# Variants of a helical minibinder against SarZ

The starting design is a 90-residue minibinder that lays two helices across a largely helical surface of SarZ, an HTH-type transcriptional regulator from Bacillota.

Target sequence: MDSFNKELNDILVDTFKIITKIEEISIKRTGHDLSVSEVHILESAADDQGKGRTITDIAEDLRITLPSVTVAINKLVKKGYVTKARDEADGRKVYVKLTEKGMQMDRVHRYFHKKLVSNIAAGLREDEKEALYNAMMKMNGFFEKRLLKERP

Starting binder sequence: SLGLQILRVMKRVLKYMEQIAYHMIDQRAATAKYNDTMTALRENGGTEAQKEAARQERKTELARVEKLLAPVQKKHRAVVRELVELQKKQ

A model of the two together, with the target as the first chain:
């Protein structure tokens, strides 16, 4: 195994592990009984552009199947985080809106990520931010190539 | 090689980012514990001494975590500076 390829594999695996663990712990510490995937669905639904988000919009945003989003939305409704409403003009469109509880969870989670980025960027010069960005973009390129290659 | 050196620096960058995140989680845990304690004391007629102890416990924990977070941020900045210098050699 090429030493470069071994080190690249290690950093990719470590990055996934770190991100996943941080997300899990952050959500657990809120006291909300939500999975990482449920929180991501809440965040997608909260990205309202003044019209609300449909289940189809959420599925496209998260790149997961429509049945998977529907199941997760139904769980979030039962837990009191969202409500569903059918579009009067198109009965197949189902809009998702956050309840007050849902908005509070979304706000708390977004604030954690905002502060995390601020603490990571604390005291960095602009050339240092650029160097970090460039390194991260190269890594993202490797992730995207692997994702496309491994699609069934 | 230069590419390998850059990857090894990025590994260190990621480890410091992870440490920063864990210290932030500890800060939020201290505040969450304080909020739960104060809610219970208000609902159950807690004494002013109990309320002051909860305030002091949170203050002490946040100060301790800050003493751990700041040095990690400093080391993180130093490693990012190494990354800048290595990328200039490309």
């Amino acid at each position: 195994m090429d030493s470069f390829n071994k080190e690249l594999n290690d950093i990719l695996v470590d990055t996934f592990k770190i991100i996943t663990k941080i997300e899990e712990i952050s959500i657990k510490r809120t006291g909300h009984d939500l999975s990482v995937s449920e929180v991501h669905i809440l965040e997608s639904a909260a990205d309202d552009q003044g019209k609300g988000r449909t289940i189809t919009d959420i599925a496209e945003d998260l790149r997961i199947t429509l049945p998977s989003v529907t199941v997760a939305i139904n769980k979030l409704v039962k837990k009191g985080y969202v409500t569903k409403a059918r579009d009067e003009a198109d009965g197949r469109k189902v809009y998702v809106k956050l309840t007050e509880k849902g908005m509070q969870m979304d706000r708390v989670h977004r604030y954690f990520h905002k502060k995390l980025v601020s603490n990571i960027a604390a005291g960095l010069r602009e050339d240092e931010k650029e160097a970090l960005y460039n390194a991260m973009m190269k890594m993202n390129g490797f992730f995207e190539k692997r994702l496309l290659k491994e699609r069934p | 090689s230069l590419g390998l050196q850059i990857l090894r620096v990025m590994k260190r960058v990621l480890k410091y980012m992870e440490q920063i995140a864990y210290h932030m989680i500890d800060q939020r845990a201290a505040t969450a514990k304080y909020n739960d304690t104060m809610t219970a004391l208000r609902e159950n007629g807690g004494t002013e001494a109990q309320k002051e102890a909860a305030r002091q416990e949170r203050k002490t924990e946040l100060a301790r975590v800050e003493k751990l977070l700041a040095p990690v941020q400093k080391k993180h900045r130093a490693v990012v500076r190494e990354l800048v210098e290595l990328q200039k050699k490309q």

Binder helix 1 runs along the target's N-terminal region, from Ser3 to Arg29, and also meets target Phe112, Leu116, Ile120 and Met136. Binder helix 2 covers the target from Asn119 to Ala131, including the loop around Leu124.

All structures and binding changes here are computed rather than measured, reflecting how a structure prediction rates each variant's interface. Each variant adds one binder mutation to the current lead, which is initially the starting design.

## Around the target loop and its flanking helices

V84S puts a small polar side chain on helix 2, where Val84 rests against target Glu128 and Ala131. Predicted stability stays about the same, and the mutation is not kept. Ser84 trades those contacts for a hydrogen bond to target Asp127, while binder Lys88 forms a salt bridge with that aspartate and approaches the like charge of target Arg125. The polar gains may roughly offset the lost packing.

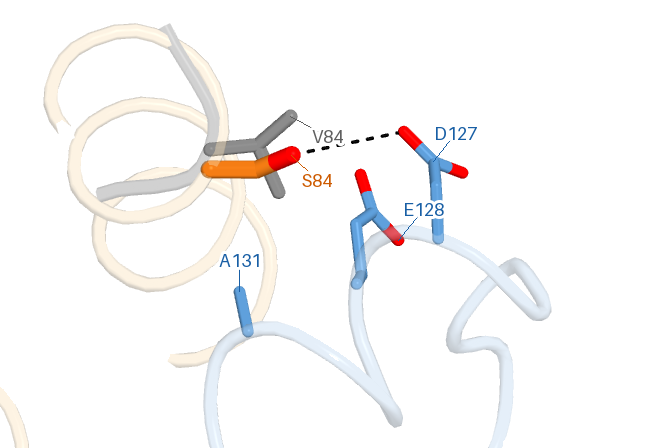
V84S, with the old side chain in gray, the new one in orange, and target Asp127, Glu128 and Ala131 in blue. Throughout, dashed lines are the polar contacts of just the one model drawn; the text counts only contacts that most of the models share.

On helix 1, I20V shortens an isoleucine that touches target Asn119 and Ile120. The modelled complex is about as stable as before, so the current lead stands. Val20 keeps the asparagine contact but no longer reaches target Ile120, which suggests that this extra reach matters little.

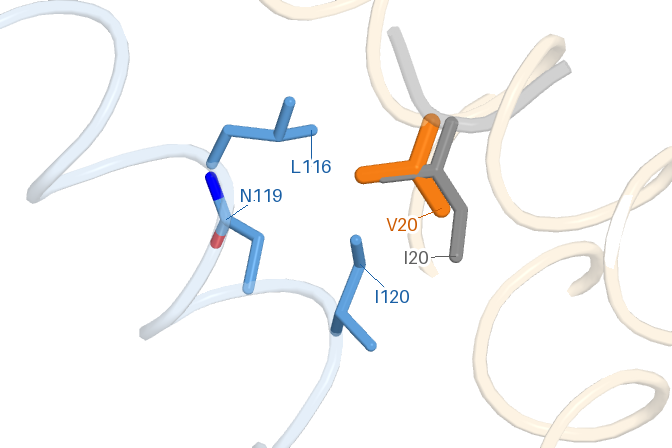
I20V beside target Leu116, Asn119 and Ile120.

Binder Arg81 forms a salt bridge with target Glu128 while lying near the positive charge of target Arg125. R81K keeps the charge on a shorter side chain. The mutation is predicted to be neutral and is set aside. Lys81 only grazes Glu128, so the original salt bridge probably offers little net benefit.

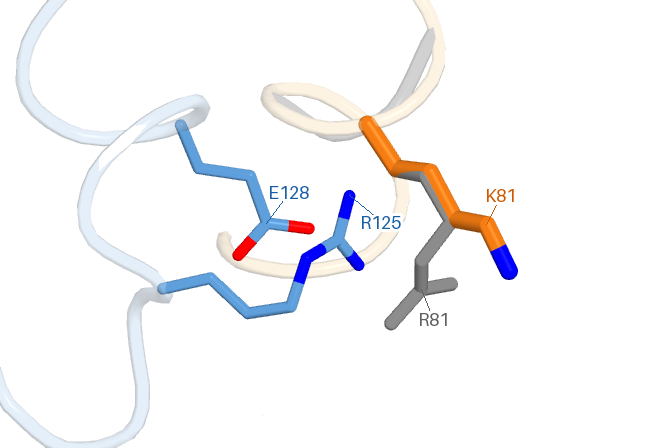
R81K with target Arg125 and Glu128.

H76W enlarges the ring of binder His76, which lies against target Ile120 and hydrogen-bonds to its backbone. This variant is predicted to destabilize the complex strongly and is dropped. Trp76 keeps those interactions and adds target Leu124 and Leu132, but binder Met17 loses Leu132 and binder Gln73 loses its hydrogen bond to the backbone of target Asn119. The bulky indole may gain its contacts by crowding its neighbors.

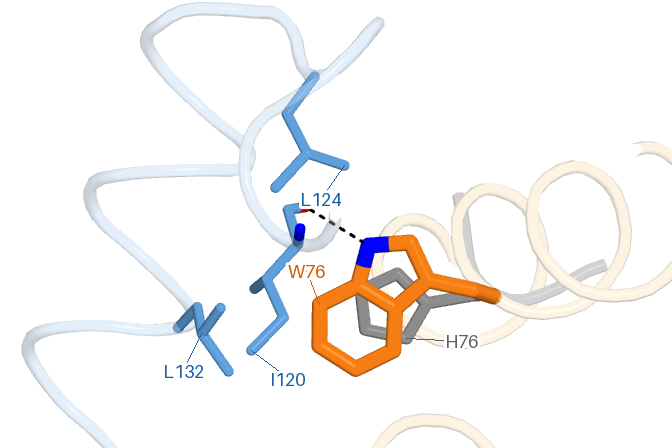
H76W among target Ile120, Leu124 and Leu132.

I20K introduces a positive charge where binder Ile20 meets target Asn119 and Ile120. The prediction is a less stable complex, and isoleucine stays. Lys20 hydrogen-bonds to the backbone of target Asn119 and Ala122, while binder Gln73 and His76 lose their hydrogen bonds to the target backbone and binder Met17 parts from target Leu132. Since valine is tolerated, the likely problem is a long, charged side chain competing with existing interactions.

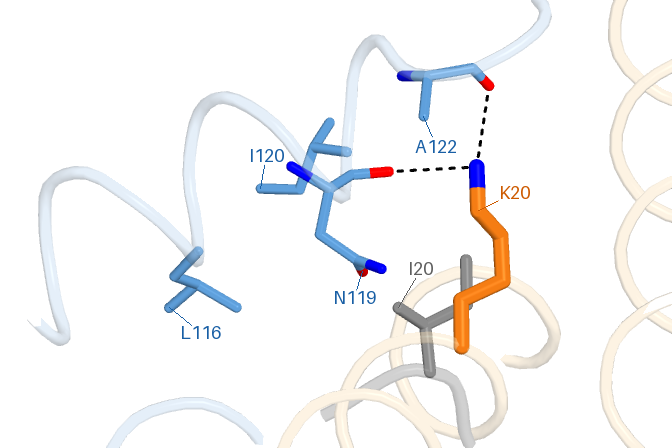
I20K near target Leu116, Asn119, Ile120 and Ala122.

Near the end of helix 2, Gln87 touches target Ala131 and hydrogen-bonds to its backbone. Q87M replaces it with a nonpolar residue of similar length. No appreciable change in stability is predicted, and the current lead is retained. Met87 leans on target Asn134 instead, apparently an even trade at this edge of the interface.

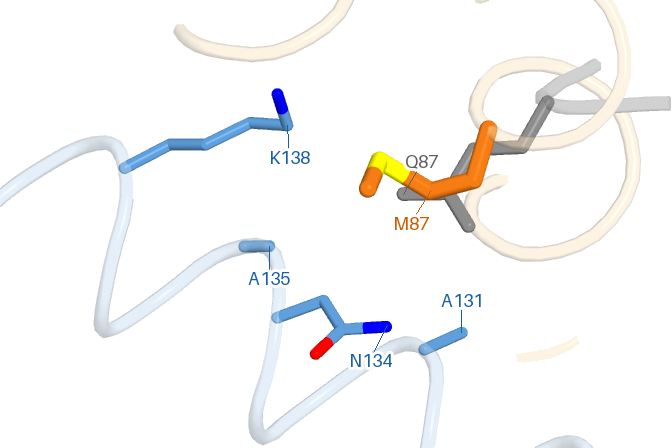
Q87M with target Ala131, Asn134, Ala135 and Lys138.

## Helix 1 near target Phe112 and Arg29

R28M removes the charge at binder Arg28, which lies against target Phe112. It is predicted to stabilize the complex, and this variant becomes the current lead. Met28 touches the same phenylalanine, so the contacts alone do not explain the gain. A flexible nonpolar side chain may simply be less costly to bury here than a charged one.

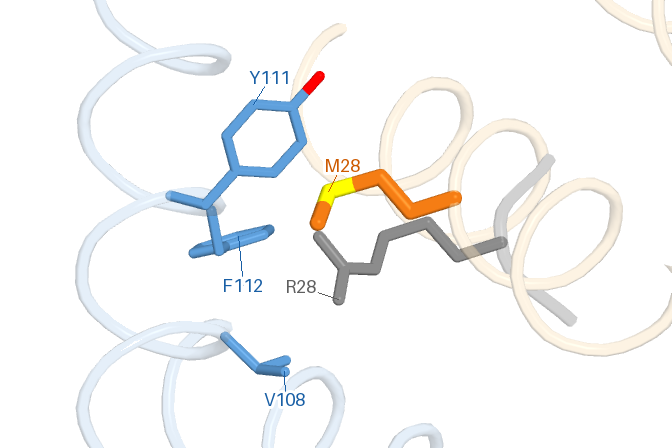
R28M beside target Val108, Tyr111 and Phe112.

In the current lead, binder Asp26 forms a salt bridge with target Arg29. D26N exchanges its carboxylate for an uncharged amide. Computed stability hardly moves, and Asp26 is retained. Asn26 has no persistent target contact, and some packing shifts near the start of helix 1. The salt bridge seems to contribute little, as is common for charge pairs open to water.

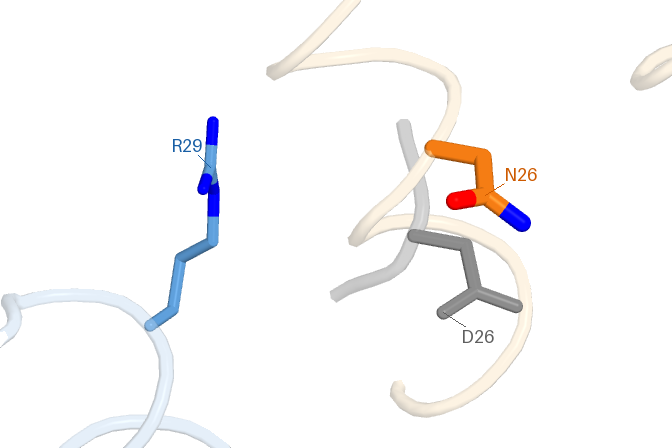
D26N with target Arg29.

## Helix 2 opposite target Glu128

R81H places an imidazole where binder Arg81 pairs with target Glu128 and sits close to target Arg125. The variant is predicted neither to stabilize nor to destabilize the complex and is not adopted. His81 makes only glancing contact with either residue. As with lysine, losing an attraction and a repulsion together may leave the balance unchanged.

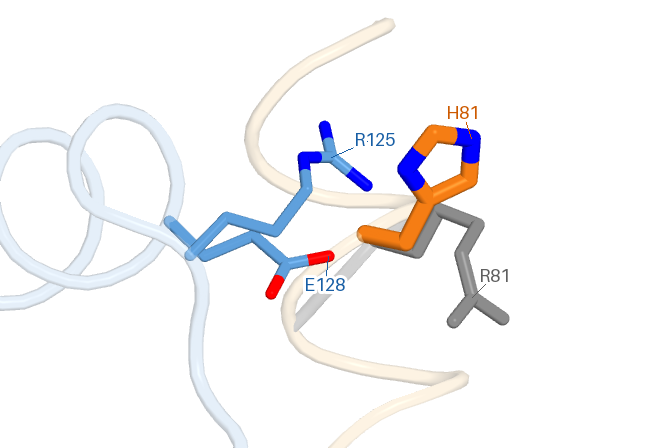
R81H near target Arg125 and Glu128.

Its neighbor, binder Val80, nestles against target Leu124 and Glu128, and V80R makes that side chain long and charged. A large destabilization is predicted, so valine stays. The complex can no longer be modelled with confidence, leaving no reliable contacts to inspect. Arginine plausibly cannot fit a snug, partly nonpolar site, even with a glutamate nearby.

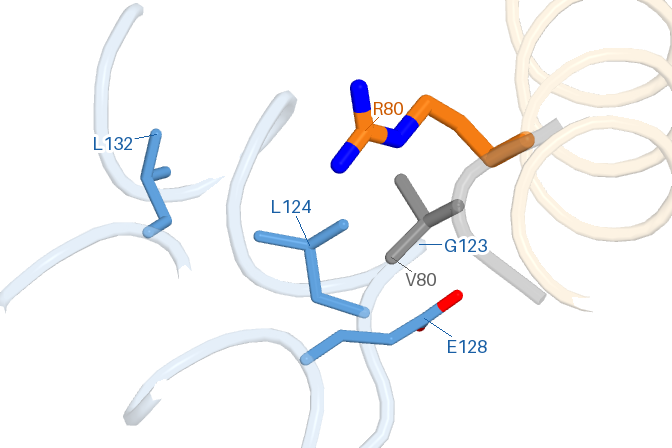
V80R with target Gly123, Leu124, Glu128 and Leu132.

## Along the binding face of helix 1

I25F brings an aromatic ring to binder Ile25, which contacts the target's own Ile25 along with its Ser26, Arg29 and Phe112. Predicted stability is essentially level, and the mutation is not carried forward. Phe25 adds target Ile22 and meets target Arg29 through a backbone hydrogen bond. However, binder Asp26 loses its salt bridge and binder Gln73 loses a hydrogen bond to target Asn119, so gains and losses may cancel.

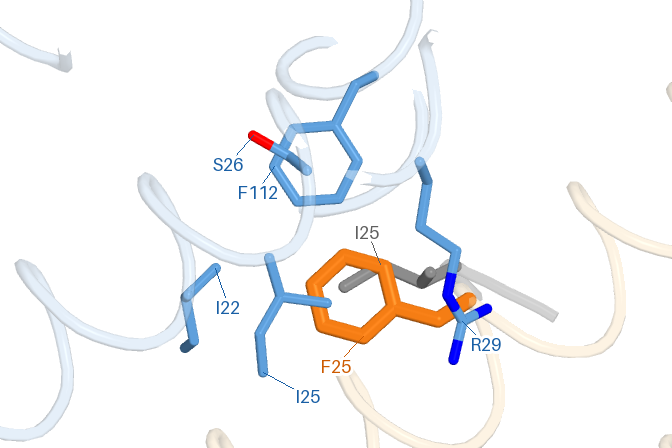
Binder I25F among target Ile22, Ile25, Ser26, Arg29 and Phe112.

K11R changes a binder lysine that, in the current lead, pairs with target Glu7 and rests on target Ile11. The complex is predicted to be stabilized, and Arg11 joins Met28 in the current lead. Arginine preserves those interactions and adds a salt bridge to target Asp14. Its longer reach and broad guanidinium group probably let it span acidic residues two helical turns apart.

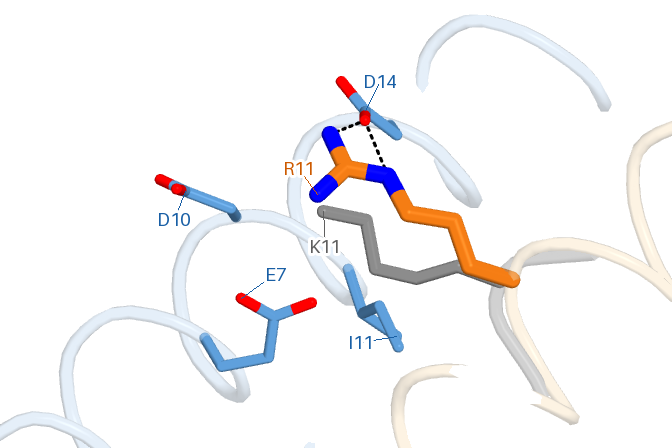
K11R with target Glu7, Asp10, Ile11 and Asp14.

Binder Met24 lies against target Phe112, Lys115, Leu116 and Asn119, and M24A trims it to a methyl group. This mutation is predicted to stabilize the complex and is added to the current lead. Ala24 keeps all of those partners except Asn119, which now hydrogen-bonds with binder Gln27 and touches binder Leu69, while binder Thr31 reaches target Tyr111. There are losses too, including hydrogen bonds from binder Gln73 and His76. The smaller residue may let this part of helix 1 settle closer to the target.

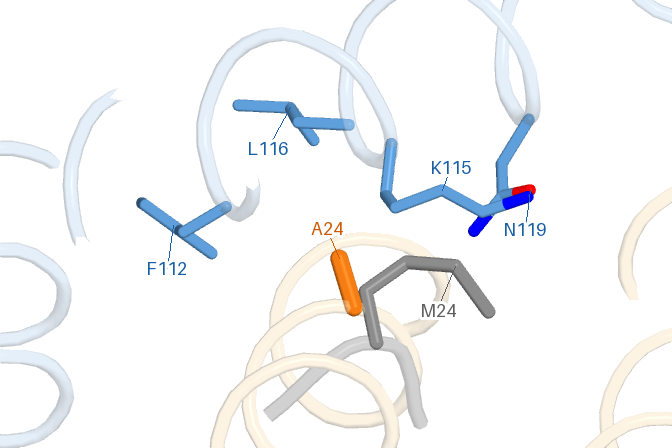
M24A beside target Phe112, Lys115, Leu116 and Asn119.

V13I lengthens binder Val13, which only brushes target Leu132. The predicted effect is negligible, and the current lead is unchanged. Ile13 makes fuller contact with the leucine, but this may add little because other binder residues already cover that area.

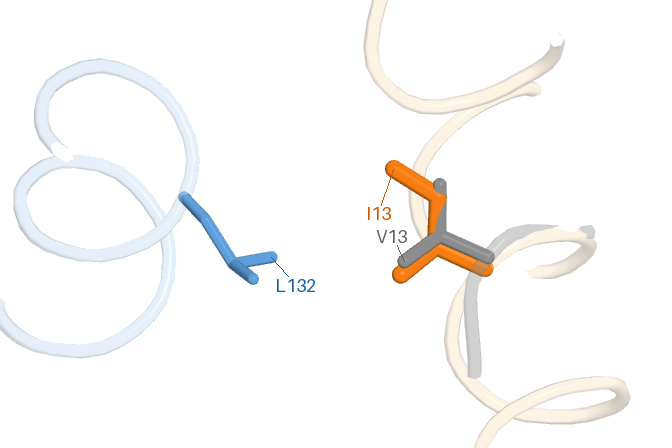
V13I with target Leu132.

I25F returns, now alongside Arg11 and Ala24, with binder Ile25 touching target Ile22, Ile25, Ser26, Arg29 and Phe112. Here it is predicted to destabilize the complex and is rejected. Phe25 loses target Arg29. Farther along the helix, binder Leu7 and Arg11 lose target Glu7, although binder Arg8 and Glu18 gain salt bridges to target Glu7 and Lys21, respectively. If Ala24 does bring the helix closer, there may now be less room for a ring that was tolerated earlier.

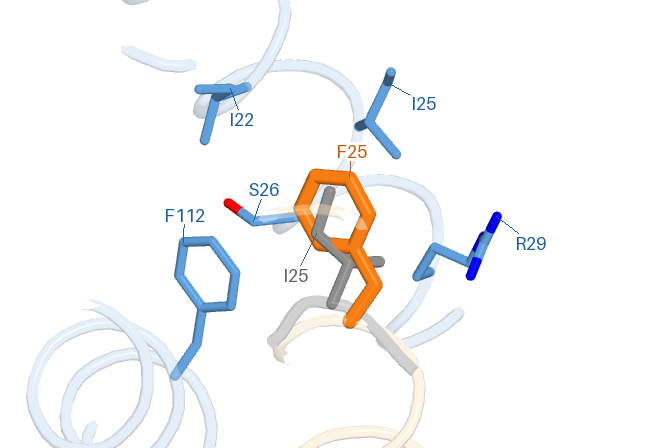
Binder I25F with target Ile22, Ile25, Ser26, Arg29 and Phe112.

## Helix 2 beside target Ile120

H76F substitutes a nonpolar ring for binder His76, which still touches target Ile120 but no longer hydrogen-bonds to it. Stability is predicted to be much the same, and histidine stays. Phe76 extends to target Leu124 and Leu132, and binder Arg77 gains a hydrogen bond to the backbone of target Ala122. Tryptophan reaches the same hydrophobic residues, so its penalty may stem from its greater size, though the two rings are compared in different backgrounds.

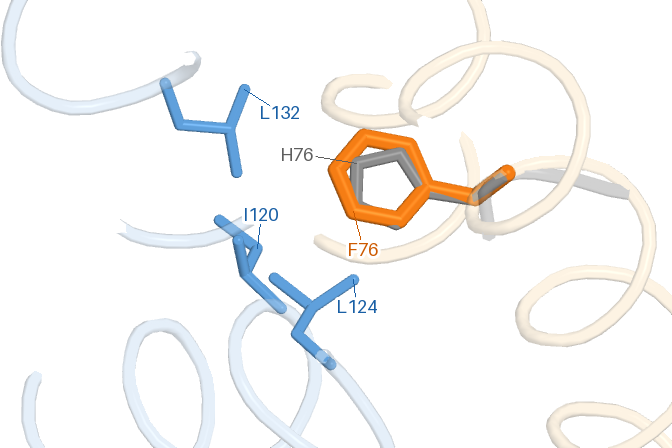
H76F among target Ile120, Leu124 and Leu132.

## The whole interface

The best design in the series carries K11R, M24A and R28M. Together they are predicted to stabilize the complex greatly relative to the start, and the interface is modelled with confidence.

Final binder sequence: SLGLQILRVMRRVLKYMEQIAYHAIDQMAATAKYNDTMTALRENGGTEAQKEAARQERKTELARVEKLLAPVQKKHRAVVRELVELQKKQ

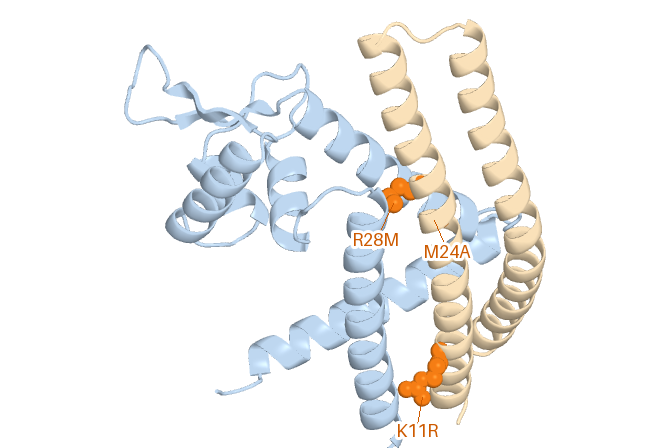
The final complex, with the target in pale blue, the binder in pale orange, and the K11R, M24A and R28M side chains as orange spheres.

Against SarZ, the predictions favor a largely nonpolar face on helix 1. Binder Leu7, Met17, Ile20 and Ile25 cover hydrophobic target residues, although the first two are never varied. Near target Phe112, the preference is for a small residue at binder position 24 and a flexible nonpolar one at 28, where methionine in the final model also reaches target Ser26, Arg29, Thr30 and Val108. At binder position 11, arginine is favored, spanning target Glu7 and Asp14.

On helix 2, the predictions support a compact nonpolar residue at position 80 and a moderately sized ring, histidine or phenylalanine, at 76. Binder positions 13, 26, 81, 84 and 87 accept the substitutions tried with little predicted effect. The choices to avoid, by the same predictions, are lysine at 20, arginine at 80, tryptophan at 76, and phenylalanine at 25 once Arg11 and Ala24 are present.